# Mutating a nanobody against a bacterial lipoprotein

The binding site on this bacterial lipoprotein places arginines and aspartates close to aromatic and aliphatic side chains. A binder must therefore cover nonpolar surface while leaving the neighboring charges with partners or with access to water.

Target sequence: MRVISFLTLPLVLAACSPSSPPAGDALFSTLSDLCGQAFEGRVVSDDPRDADWASEILTLHVRECTPGQLRMPMHVGDNRSRTFVLSRVAGGLEFKHEHRHEDGIEDVLSQYGGTTVATPTESHAEFPADQFTRVLFDREGIAVSMQNVWSITLTDTTFTYALDRPGRHFEAEFDLTEPVDAPPPPWGAG

Starting nanobody: QVQLVETGGGLVQAGGSLRLSCAASGSISSVSAMGWFRQAPGKEREFVATIRTGSGRIYYADSVKGRFTISRDNGKNMVYLQMHSLKPEDTAIYYCAAFELLKNLPGLELEYWGQGTQVTVSS

In silico complex, binder last:
């Protein structure tokens, strides 16, 4: 009369893997950790179209930081027109250039940049010109710049801002090892 | 609109000389820089020499300093590139270019390009 077999059901322990960080999280977080600090830089590329820039000291200020956005003015000597705007977005990072005139009125050539397509690394992100930027540049008569790819490279000692398209390279490098006093605010900041 | 036409390319032996000319026409009053770029097979277009139309300031690529001279005529319709001591690595298509430079906006300049002229330097 009946043998009772105990069926031992194997217990499969599903290890809870930590969720993957959002794309670009490491690079964004490293920059966010610099909040409040400012750094000097210089143009390190050699295109003669940039010679006036190359004669100036550049200042990067990681000025306004939220969990989702960094606003980082980049002054060219006494010109305070430019702010880099780096944002967390679905699928990566967005990098935009905000430009204002000395009176604070926003320039027509403003809010251009792009969103990452290639997955950012902890040290590098590339931002091909987005649709808004391509429409803006075409409308403003600078259509070759629709091919622009901006990039940020971040090491322990440097922040590098670059722009590339066929036949054009611009690169500015900032020394993160020697912070400087905070510069005056960008034009249009209260 | 600016139109640029290059002349003066050709075949030359190493150590030789050539003079390139660029005729500019159209709306040239807004041009702030003019110059020469070159593109060798399989390479990106690279800077050779430029001249600022206002200040007259001249810039050369390191690879051509002392061998090439850029100049403009007084009418400002012609730009020249005098090339001496030519080397095989100077072989390229040479393009005349004109730019309206936008202050503090790197990589956003208005650009005008000629069709190019071939320079071939034989050893």
């Amino acid at each position: 009369m009946r043998v009772i077999s105990f069926l031992t059901l194997p217990l499969v322990l599903a290890a809870c893997s930590p969720s993957s960080p959002p794309a670009g999280d490491a690079l964004f977080s490293t920059l966010s950790d610099l909040c409040g600090q400012a750094f000097e830089g210089r143009v390190v590329s050699d295109d003669p179209r940039d010679a006036d820039w190359a004669s100036e000291i550049l200042t990067l200020h990681v000025r306004e930081c939220t969990p989702g956005q960094l606003r980082m003015p980049m002054h060219v000597g006494d010109n305070r027109s430019r702010t880099f705007v780096l944002s967390r977005v679905a699928g990566g990072l967005e990098f935009k250039h905000e430009h204002r005139h000395e009176d604070g009125i926003e320039d027509v050539l403003s809010q251009y940049g792009g969103t990452t397509v290639a997955t950012p690394t902890e040290s590098h992100a590339e931002f091909p010109a987005d649709q808004f930027t391509r429409v803006l540049f075409d409308r403003e008569g600078i259509a070759v710049s629709m091919q622009n790819v901006w990039s940020i490279t971040l090491t322990d000692t440097t922040f590098t801002y670059a722009l590339d398209r066929p036949g054009r390279h611009f690169e500015a490098e900032f020394d993160l090892t020697e912070p400087v006093d905070a510069p005056p605010p960008p034009w249009g900041a209260g | 609109q600016v139109q640029l036409v290059e002349t003066g390319g050709g075949l030359v032996q190493a150590g030789g000389s050539l003079r390139l000319s660029c005729a500019a026409s159209g709306s040239i009053s807004s041009v702030s820089a003019m110059g020469w770029f070159r593109q060798a097979p399989g390479k990106e277009r690279e800077f050779v020499a430029t001249i600022r139309t206002g200040s007259g300031r001249i810039y050369y690529a390191d690879s051509v300093k002392g061998r090439f001279t850029i100049s403009r005529d007084n009418g400002k319709n012609m730009v020249y590139l005098q090339m001496h001591s030519l080397k095989p690595e100077d072989t390229a298509i040479y393009y005349c270019a004109a730019f309206e430079l936008l202050k503090n906006l790197p990589g956003l300049e208005l650009e005008y390009w000629g069709q190019g002229t071939q320079v071939t330097v034989s050893s």

Nothing here comes from the laboratory: structures and outcomes alike are computed. Each mutant is made from, and compared with, the best design so far, called the incumbent. Numbering is sequential along each chain and follows no antibody scheme; CDR1, CDR2 and CDR3 are the nanobody's binding loops.

## Phenylalanine 99 to tyrosine, leucine 108 to methionine, glutamate 111 to glycine

In the binder's CDR3, Phe99 rests on target Arg49, and Leu108 lies among target Tyr112, Phe137 and Ile142. Binder Glu111 forms salt bridges with target Arg49 and Arg165 and touches Val144. The mutant ranks lower. Tyr99 keeps its contact, Met108 trades target Ile142 for Ser145, and Gly111 has no lasting partner. The missing salt bridges are a plausible cause, though not an isolated one.

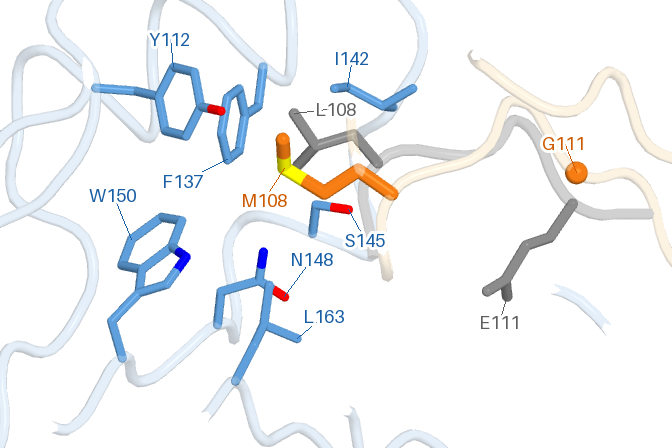
Leucine 108 to methionine and glutamate 111 to glycine near target Tyr112, Phe137 and Ile142, with old side chains gray, new ones orange and target residues blue. Throughout, dashed lines are the polar contacts of just the one model drawn; the text counts only contacts that most of the models share.

## Tyrosine 59 to arginine, proline 106 to alanine, leucine 108 to tyrosine

Binder Tyr59, in CDR2, covers target Pro48 and Ala51, while CDR3's Pro106 meets target Trp53 and Phe170 and Leu108 occupies its nonpolar patch. These mutations are predicted to destabilize the complex severely, and no reliable binding arrangement emerges. Losing proline's rigidity or crowding the leucine's site could each contribute.

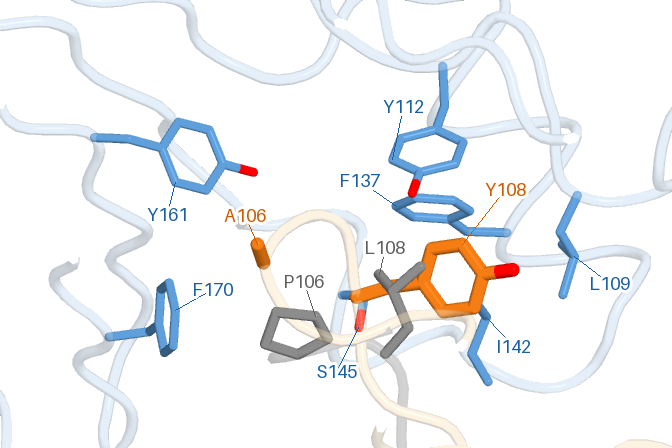
Leucine 108 to tyrosine and proline 106 to alanine, with target Tyr112, Phe137 and Phe170.

## Asparagine 104 to serine, proline 106 to phenylalanine, glutamate 111 to asparagine

Binder Asn104 touches target Asn79 and hydrogen-bonds through its backbone to Arg82. Pro106 faces the target's aromatic rings, and Glu111 its arginines. This mutant ranks far lower, with its placement uncertain. Phenylalanine may be too bulky here and asparagine cannot form salt bridges, but their effects are inseparable.

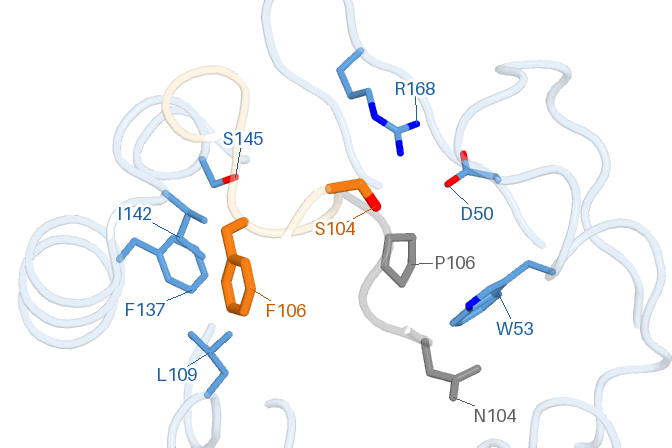
Proline 106 to phenylalanine and asparagine 104 to serine, overlaid on the incumbent's pose near target Asp50 and Trp53.

## Leucine 108 to histidine

This mutation alone replaces the binder side chain that contacts target Tyr112, Phe137 and Ile142. Predicted stability falls sharply, and the nanobody can no longer be placed with confidence. The patch probably suits an aliphatic group better than a flat, polar ring, consistent with the methionine mutant keeping a defined pose where the tyrosine mutant does not.

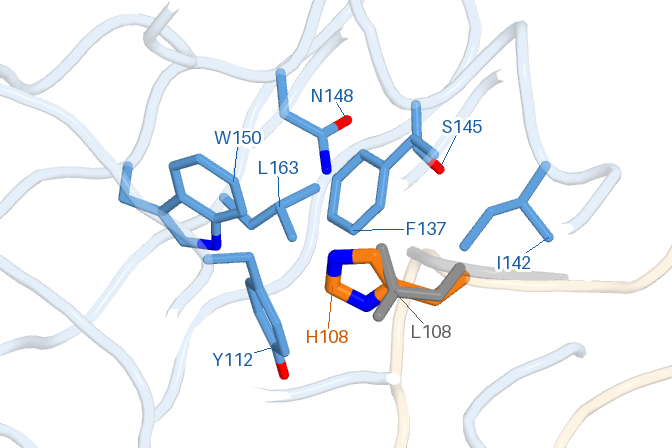
Leucine 108 to histidine among target Tyr112, Phe137 and Ile142.

## Arginine 52 to lysine

Binder Arg52, in CDR2, forms a salt bridge with target Asp52 and a hydrogen bond to the backbone of target Pro48. The mutant ranks much lower. Lysine retains the salt bridge but loses the hydrogen bond. Arginine's broad guanidinium group may fit better, although the contacts do not explain so large an effect.

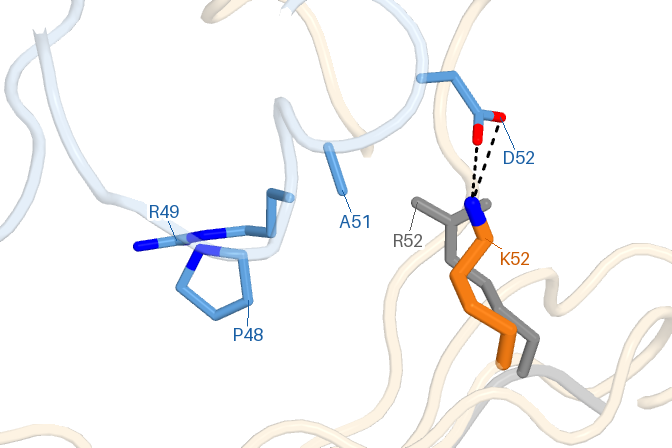
Arginine 52 to lysine beside target Pro48 and Asp52.

## Phenylalanine 99 to glycine, leucine 105 to isoleucine, leucine 108 to histidine

Binder Phe99 contacts target Arg49, Leu105 lies against target His99 and Leu109, and Leu108 against Tyr112, Phe137 and Ile142. A large destabilization is predicted, without a dependable pose. His108 does this by itself, so little can be learned about the accompanying mutations.

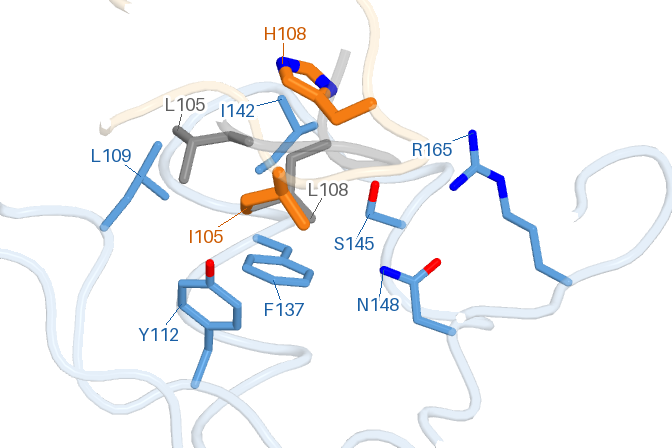
Leucine 105 to isoleucine and leucine 108 to histidine, with target Leu109, Tyr112 and Phe137.

## Tyrosine 59 to tryptophan, phenylalanine 99 to aspartate, leucine 102 to methionine

Binder Tyr59 and Phe99 lie over target Pro48, Ala51 and Arg49, whereas Leu102 only grazes target Leu109 and Ile142. The combination ranks far below the incumbent, and its contacts cannot be trusted. Aspartate might in principle pair with target Arg49, but it removes a ring that may support CDR3.

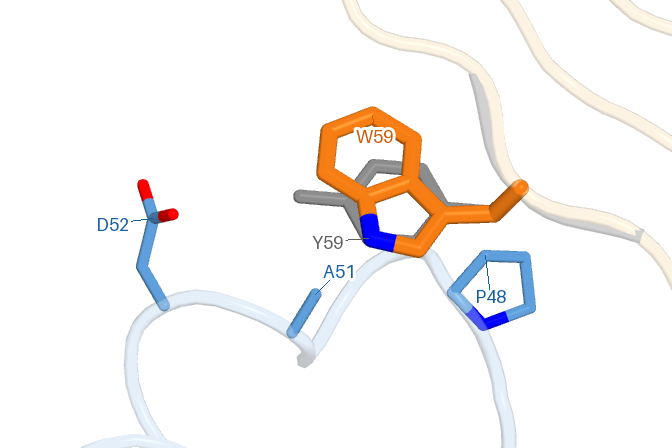
Tyrosine 59 to tryptophan, overlaid on the incumbent's pose beside target Pro48, Ala51 and Asp52.

## Tyrosine 59 to histidine, leucine 105 to lysine, glycine 107 to phenylalanine

Binder Tyr59 touches target Pro48 and Ala51, and Leu105 touches target His99 and Leu109. The backbone of binder Gly107 hydrogen-bonds to target Ser145, Asn148 and Arg165. Together the mutations are predicted to destabilize the complex. His59 loses target Ala51, Lys105 adds a salt bridge to target Asp107, and Phe107 reaches target Trp53, Tyr161, Leu163 and Phe170. Only the Arg165 backbone bond survives, suggesting that the added packing comes at the expense of the loop's fit.

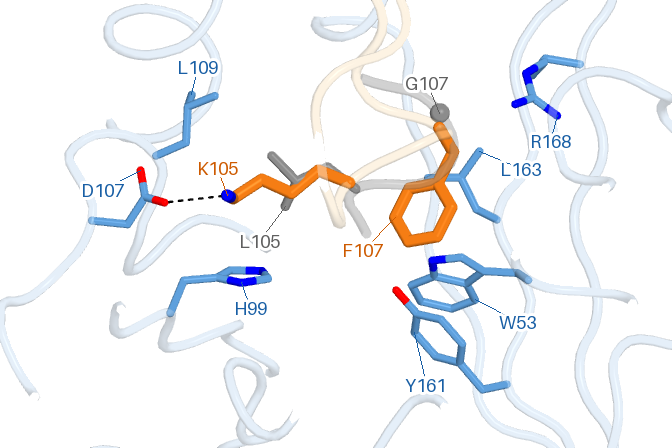
Glycine 107 to phenylalanine and leucine 105 to lysine, with target Trp53, Asp107 and Leu163.

## Arginine 52 to tyrosine, asparagine 104 to glycine, leucine 105 to isoleucine

Binder Arg52 engages target Pro48 and Asp52, Asn104 meets Asn79 and Arg82, and Leu105 meets His99 and Leu109. The mutant ranks lower. Tyr52 touches target Asp52 without a salt bridge, Gly104 bonds through its backbone to target Trp53, and Ile105 makes only glancing contact. Binder Lys103 newly pairs with target Asp107, which perhaps offsets part of the loss.

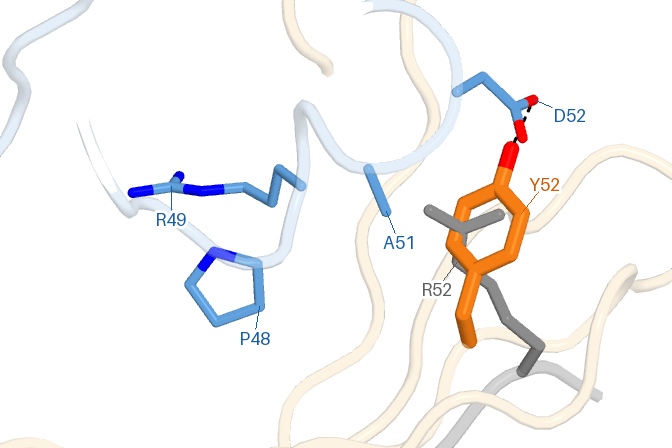
Arginine 52 to tyrosine near target Pro48, Arg49 and Asp52.

## Alanine 33 to methionine

Binder Ala33, in CDR1, has no persistent contact with the target. The mutation is predicted to stabilize the complex greatly, and this mutant becomes the incumbent. Met33 reaches target Pro48 and Arg49, probably filling space that alanine leaves empty. Binder Arg52 loses its hydrogen bond to Pro48, so that bond appears dispensable.

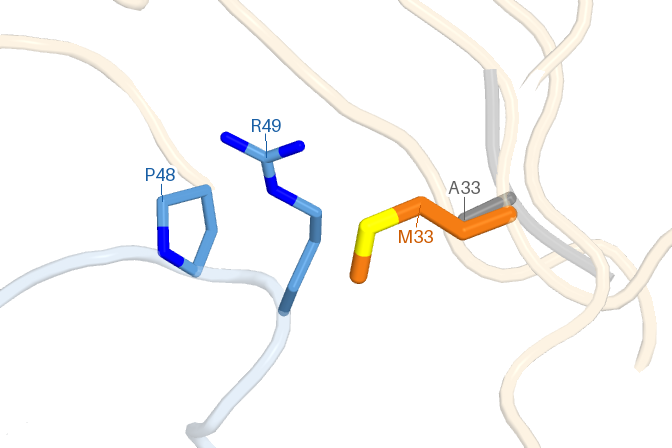
Alanine 33 to methionine beside target Pro48 and Arg49.

## Arginine 57 to lysine

Binder Arg57, in CDR2, lacks a regular partner on the target. The ranking is essentially unchanged, and the incumbent stays. Lysine likewise makes no steady contact, as might be expected for an exchange of like charges facing solvent.

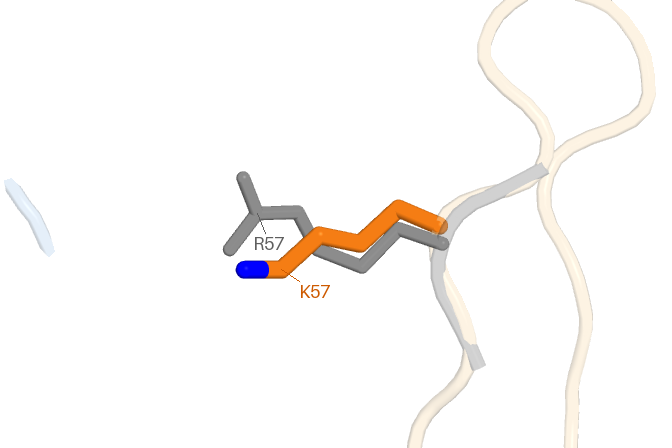
Arginine 57 to lysine, with no target residue near enough to draw.

## Leucine 101 to isoleucine, glycine 107 to serine, glutamate 111 to aspartate

Binder Leu101 leans on target Arg49, Gly107 now hydrogen-bonds to Ser145 and Arg165, and Glu111 bridges Arg49 and Arg165. The mutant ranks far lower. Ile101 and Ser107 preserve the old contacts, and the serine adds target Leu163, but Asp111 retains only target Val144. Aspartate is probably too short to reach the arginines, though the earlier Gly111 mutant loses those bridges at a smaller cost.

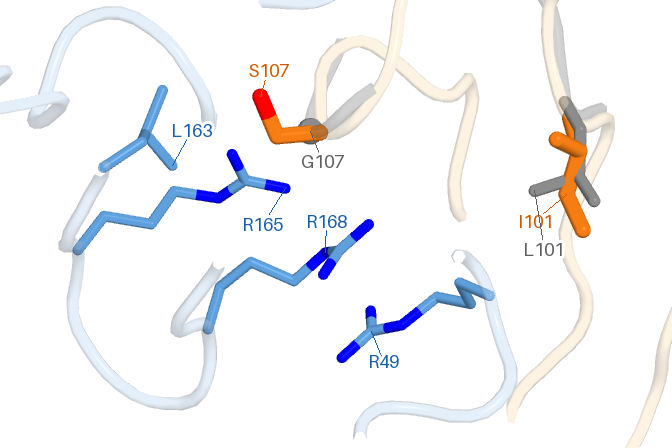
Glycine 107 to serine and leucine 101 to isoleucine, with target Arg49, Leu163 and Arg165.

## Leucine 101 to asparagine

Here a polar side chain replaces the binder leucine that touches target Arg49. The mutant ranks about level with the incumbent, which is retained. Asn101 makes no lasting contact, but binder Leu102 now meets Arg49 and may compensate.

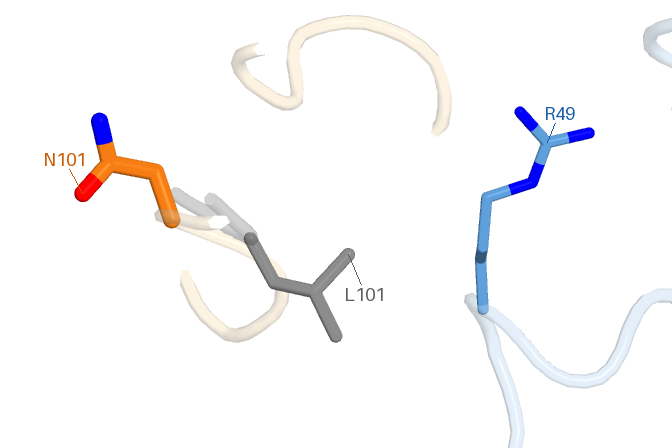
Leucine 101 to asparagine near target Arg49.

## Tyrosine 59 to tryptophan, asparagine 104 to serine, glutamate 109 to serine

Binder Tyr59 covers target Pro48 and Ala51, and Asn104 hydrogen-bonds to Asn79 and Arg82. Binder Glu109 forms salt bridges with target Arg49, Arg165 and Arg168. The predicted effect is destabilizing. Trp59 keeps the tyrosine's contacts, whereas both serines merely brush the target. Leaving the arginine cluster without Glu109 seems the likeliest cause.

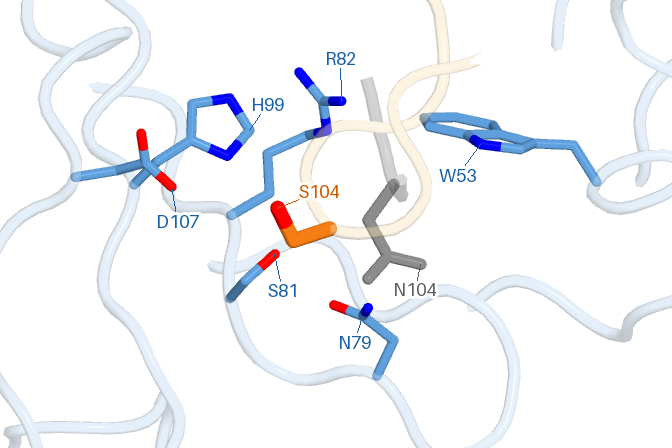
Asparagine 104 to serine near target Asn79, Ser81 and Arg82.

## Methionine 33 to phenylalanine

Binder Met33 sits against target Pro48 and Arg49. Its replacement ranks far lower. Phe33 touches the same residues, while binder Glu109 stops packing against Arg49. The contacts say little about so large a drop, but a rigid ring may fit poorly where flexible methionine can adapt.

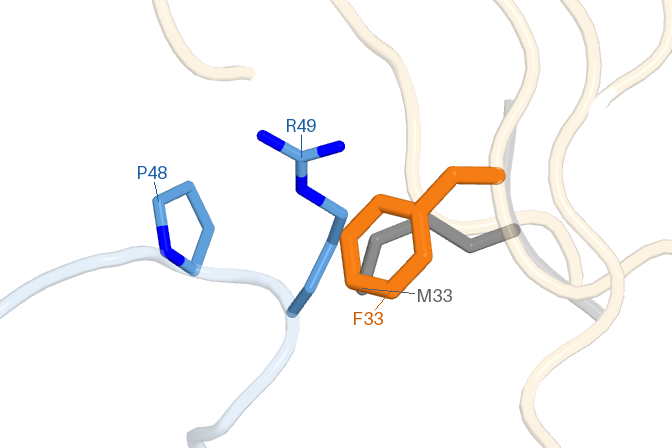
Methionine 33 to phenylalanine beside target Pro48 and Arg49.

## Lysine 103 to arginine, leucine 105 to isoleucine, leucine 110 to threonine

Binder Lys103 has no steady partner, Leu105 contacts target His99, Leu109 and Tyr112, and Leu110 contacts target Ile142. These mutations are predicted to stabilize the complex, and they are carried forward together. Arg103 forms a salt bridge with target Asp107 and lies against target Leu109, while Ile105 keeps only His99 and Thr110 makes faint contact. Binder Leu102 settles onto target Leu109 and Ile142, and Asn104 shifts its backbone bond from target Arg82 to Trp53. The gain may reflect the new charge pair, the resettled loop or both.

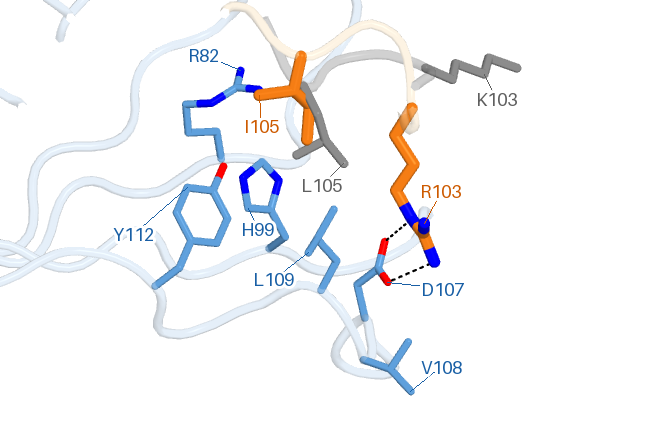
Leucine 105 to isoleucine and lysine 103 to arginine, with target His99, Asp107 and Leu109.

## Serine 30 to arginine, serine 32 to asparagine, tyrosine 59 to aspartate

Neither serine of the binder's CDR1 engages the target steadily, and Tyr59 now rests on target Pro48 alone. The mutant ranks higher and replaces the incumbent. Arg30 and Asn32 remain unengaged and Asp59 makes little contact, but binder Arg57 now touches target Ala51 and pairs with Asp52. The smaller, acidic residue at position 59 may help position that arginine, although no mutant tests it alone.

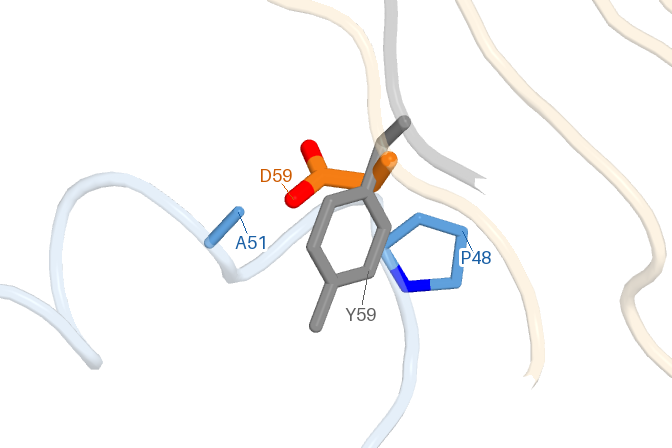
Tyrosine 59 to aspartate near target Pro48 and Ala51.

## Leucine 101 to isoleucine, leucine 102 to tyrosine, proline 106 to glutamate

Binder Leu101 touches target Arg49, Leu102 touches Leu109 and Ile142, and Pro106 touches Asp50, Trp53 and Phe170. The result ranks lower. Ile101 and Tyr102 keep their predecessors' contacts, and Glu106 gains a salt bridge to target Arg82 and a hydrogen bond to Tyr161. However, binder Arg57 and Arg103 lose their salt bridges. These losses, or the cost of placing a charge among aromatic rings, may outweigh the gains.

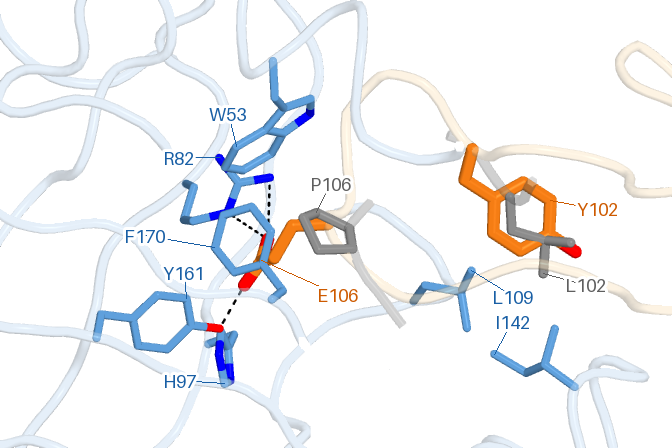
Proline 106 to glutamate and leucine 102 to tyrosine, with target Trp53, Arg82 and Leu109.

## The final design and what the target favors

The best design carries Arg30, Asn32, Met33, Asp59, Arg103, Ile105 and Thr110. It ranks far above the starting nanobody, and its interface is predicted with confidence.

Final sequence: QVQLVETGGGLVQAGGSLRLSCAASGSISRVNMMGWFRQAPGKEREFVATIRTGSGRIDYADSVKGRFTISRDNGKNMVYLQMHSLKPEDTAIYYCAAFELLRNIPGLETEYWGQGTQVTVSS

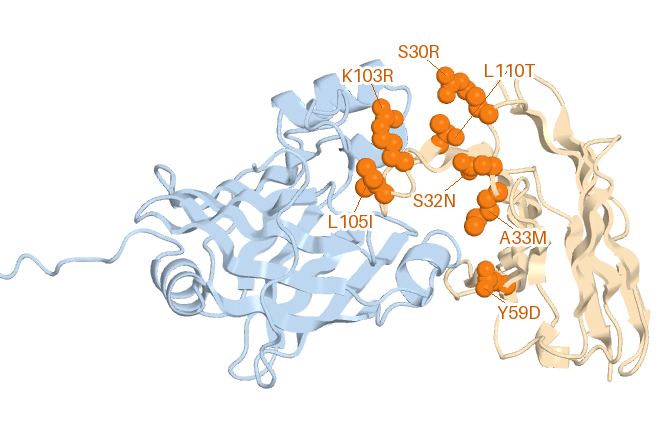
The final complex, with the target pale blue, the binder pale orange and the mutated side chains as orange spheres.

Mutations tested alone give the clearest guidance. The predictions favor flexible methionine over alanine or phenylalanine at binder position 33, beside target Pro48 and Arg49. They favor leucine over histidine at position 108, against target Tyr112, Phe137 and Ile142, and arginine over lysine at position 52, opposite target Asp52. Binder position 101 tolerates a polar residue.

The combined mutants suggest, less firmly, keeping glutamates at binder positions 109 and 111 for the cluster of target Arg49, Arg165 and Arg168, and arginines at 57 and 103 for target Asp52 and Asp107. They also favor Phe99 against target Arg49, Pro106 against target Trp53 and Phe170, and Gly107 with its backbone bonds to target Ser145, Asn148 and Arg165. The predictions argue against shortening or neutralizing the glutamates, putting rings at positions 33 or 108, and disturbing the loop at 106 and 107 for extra contacts.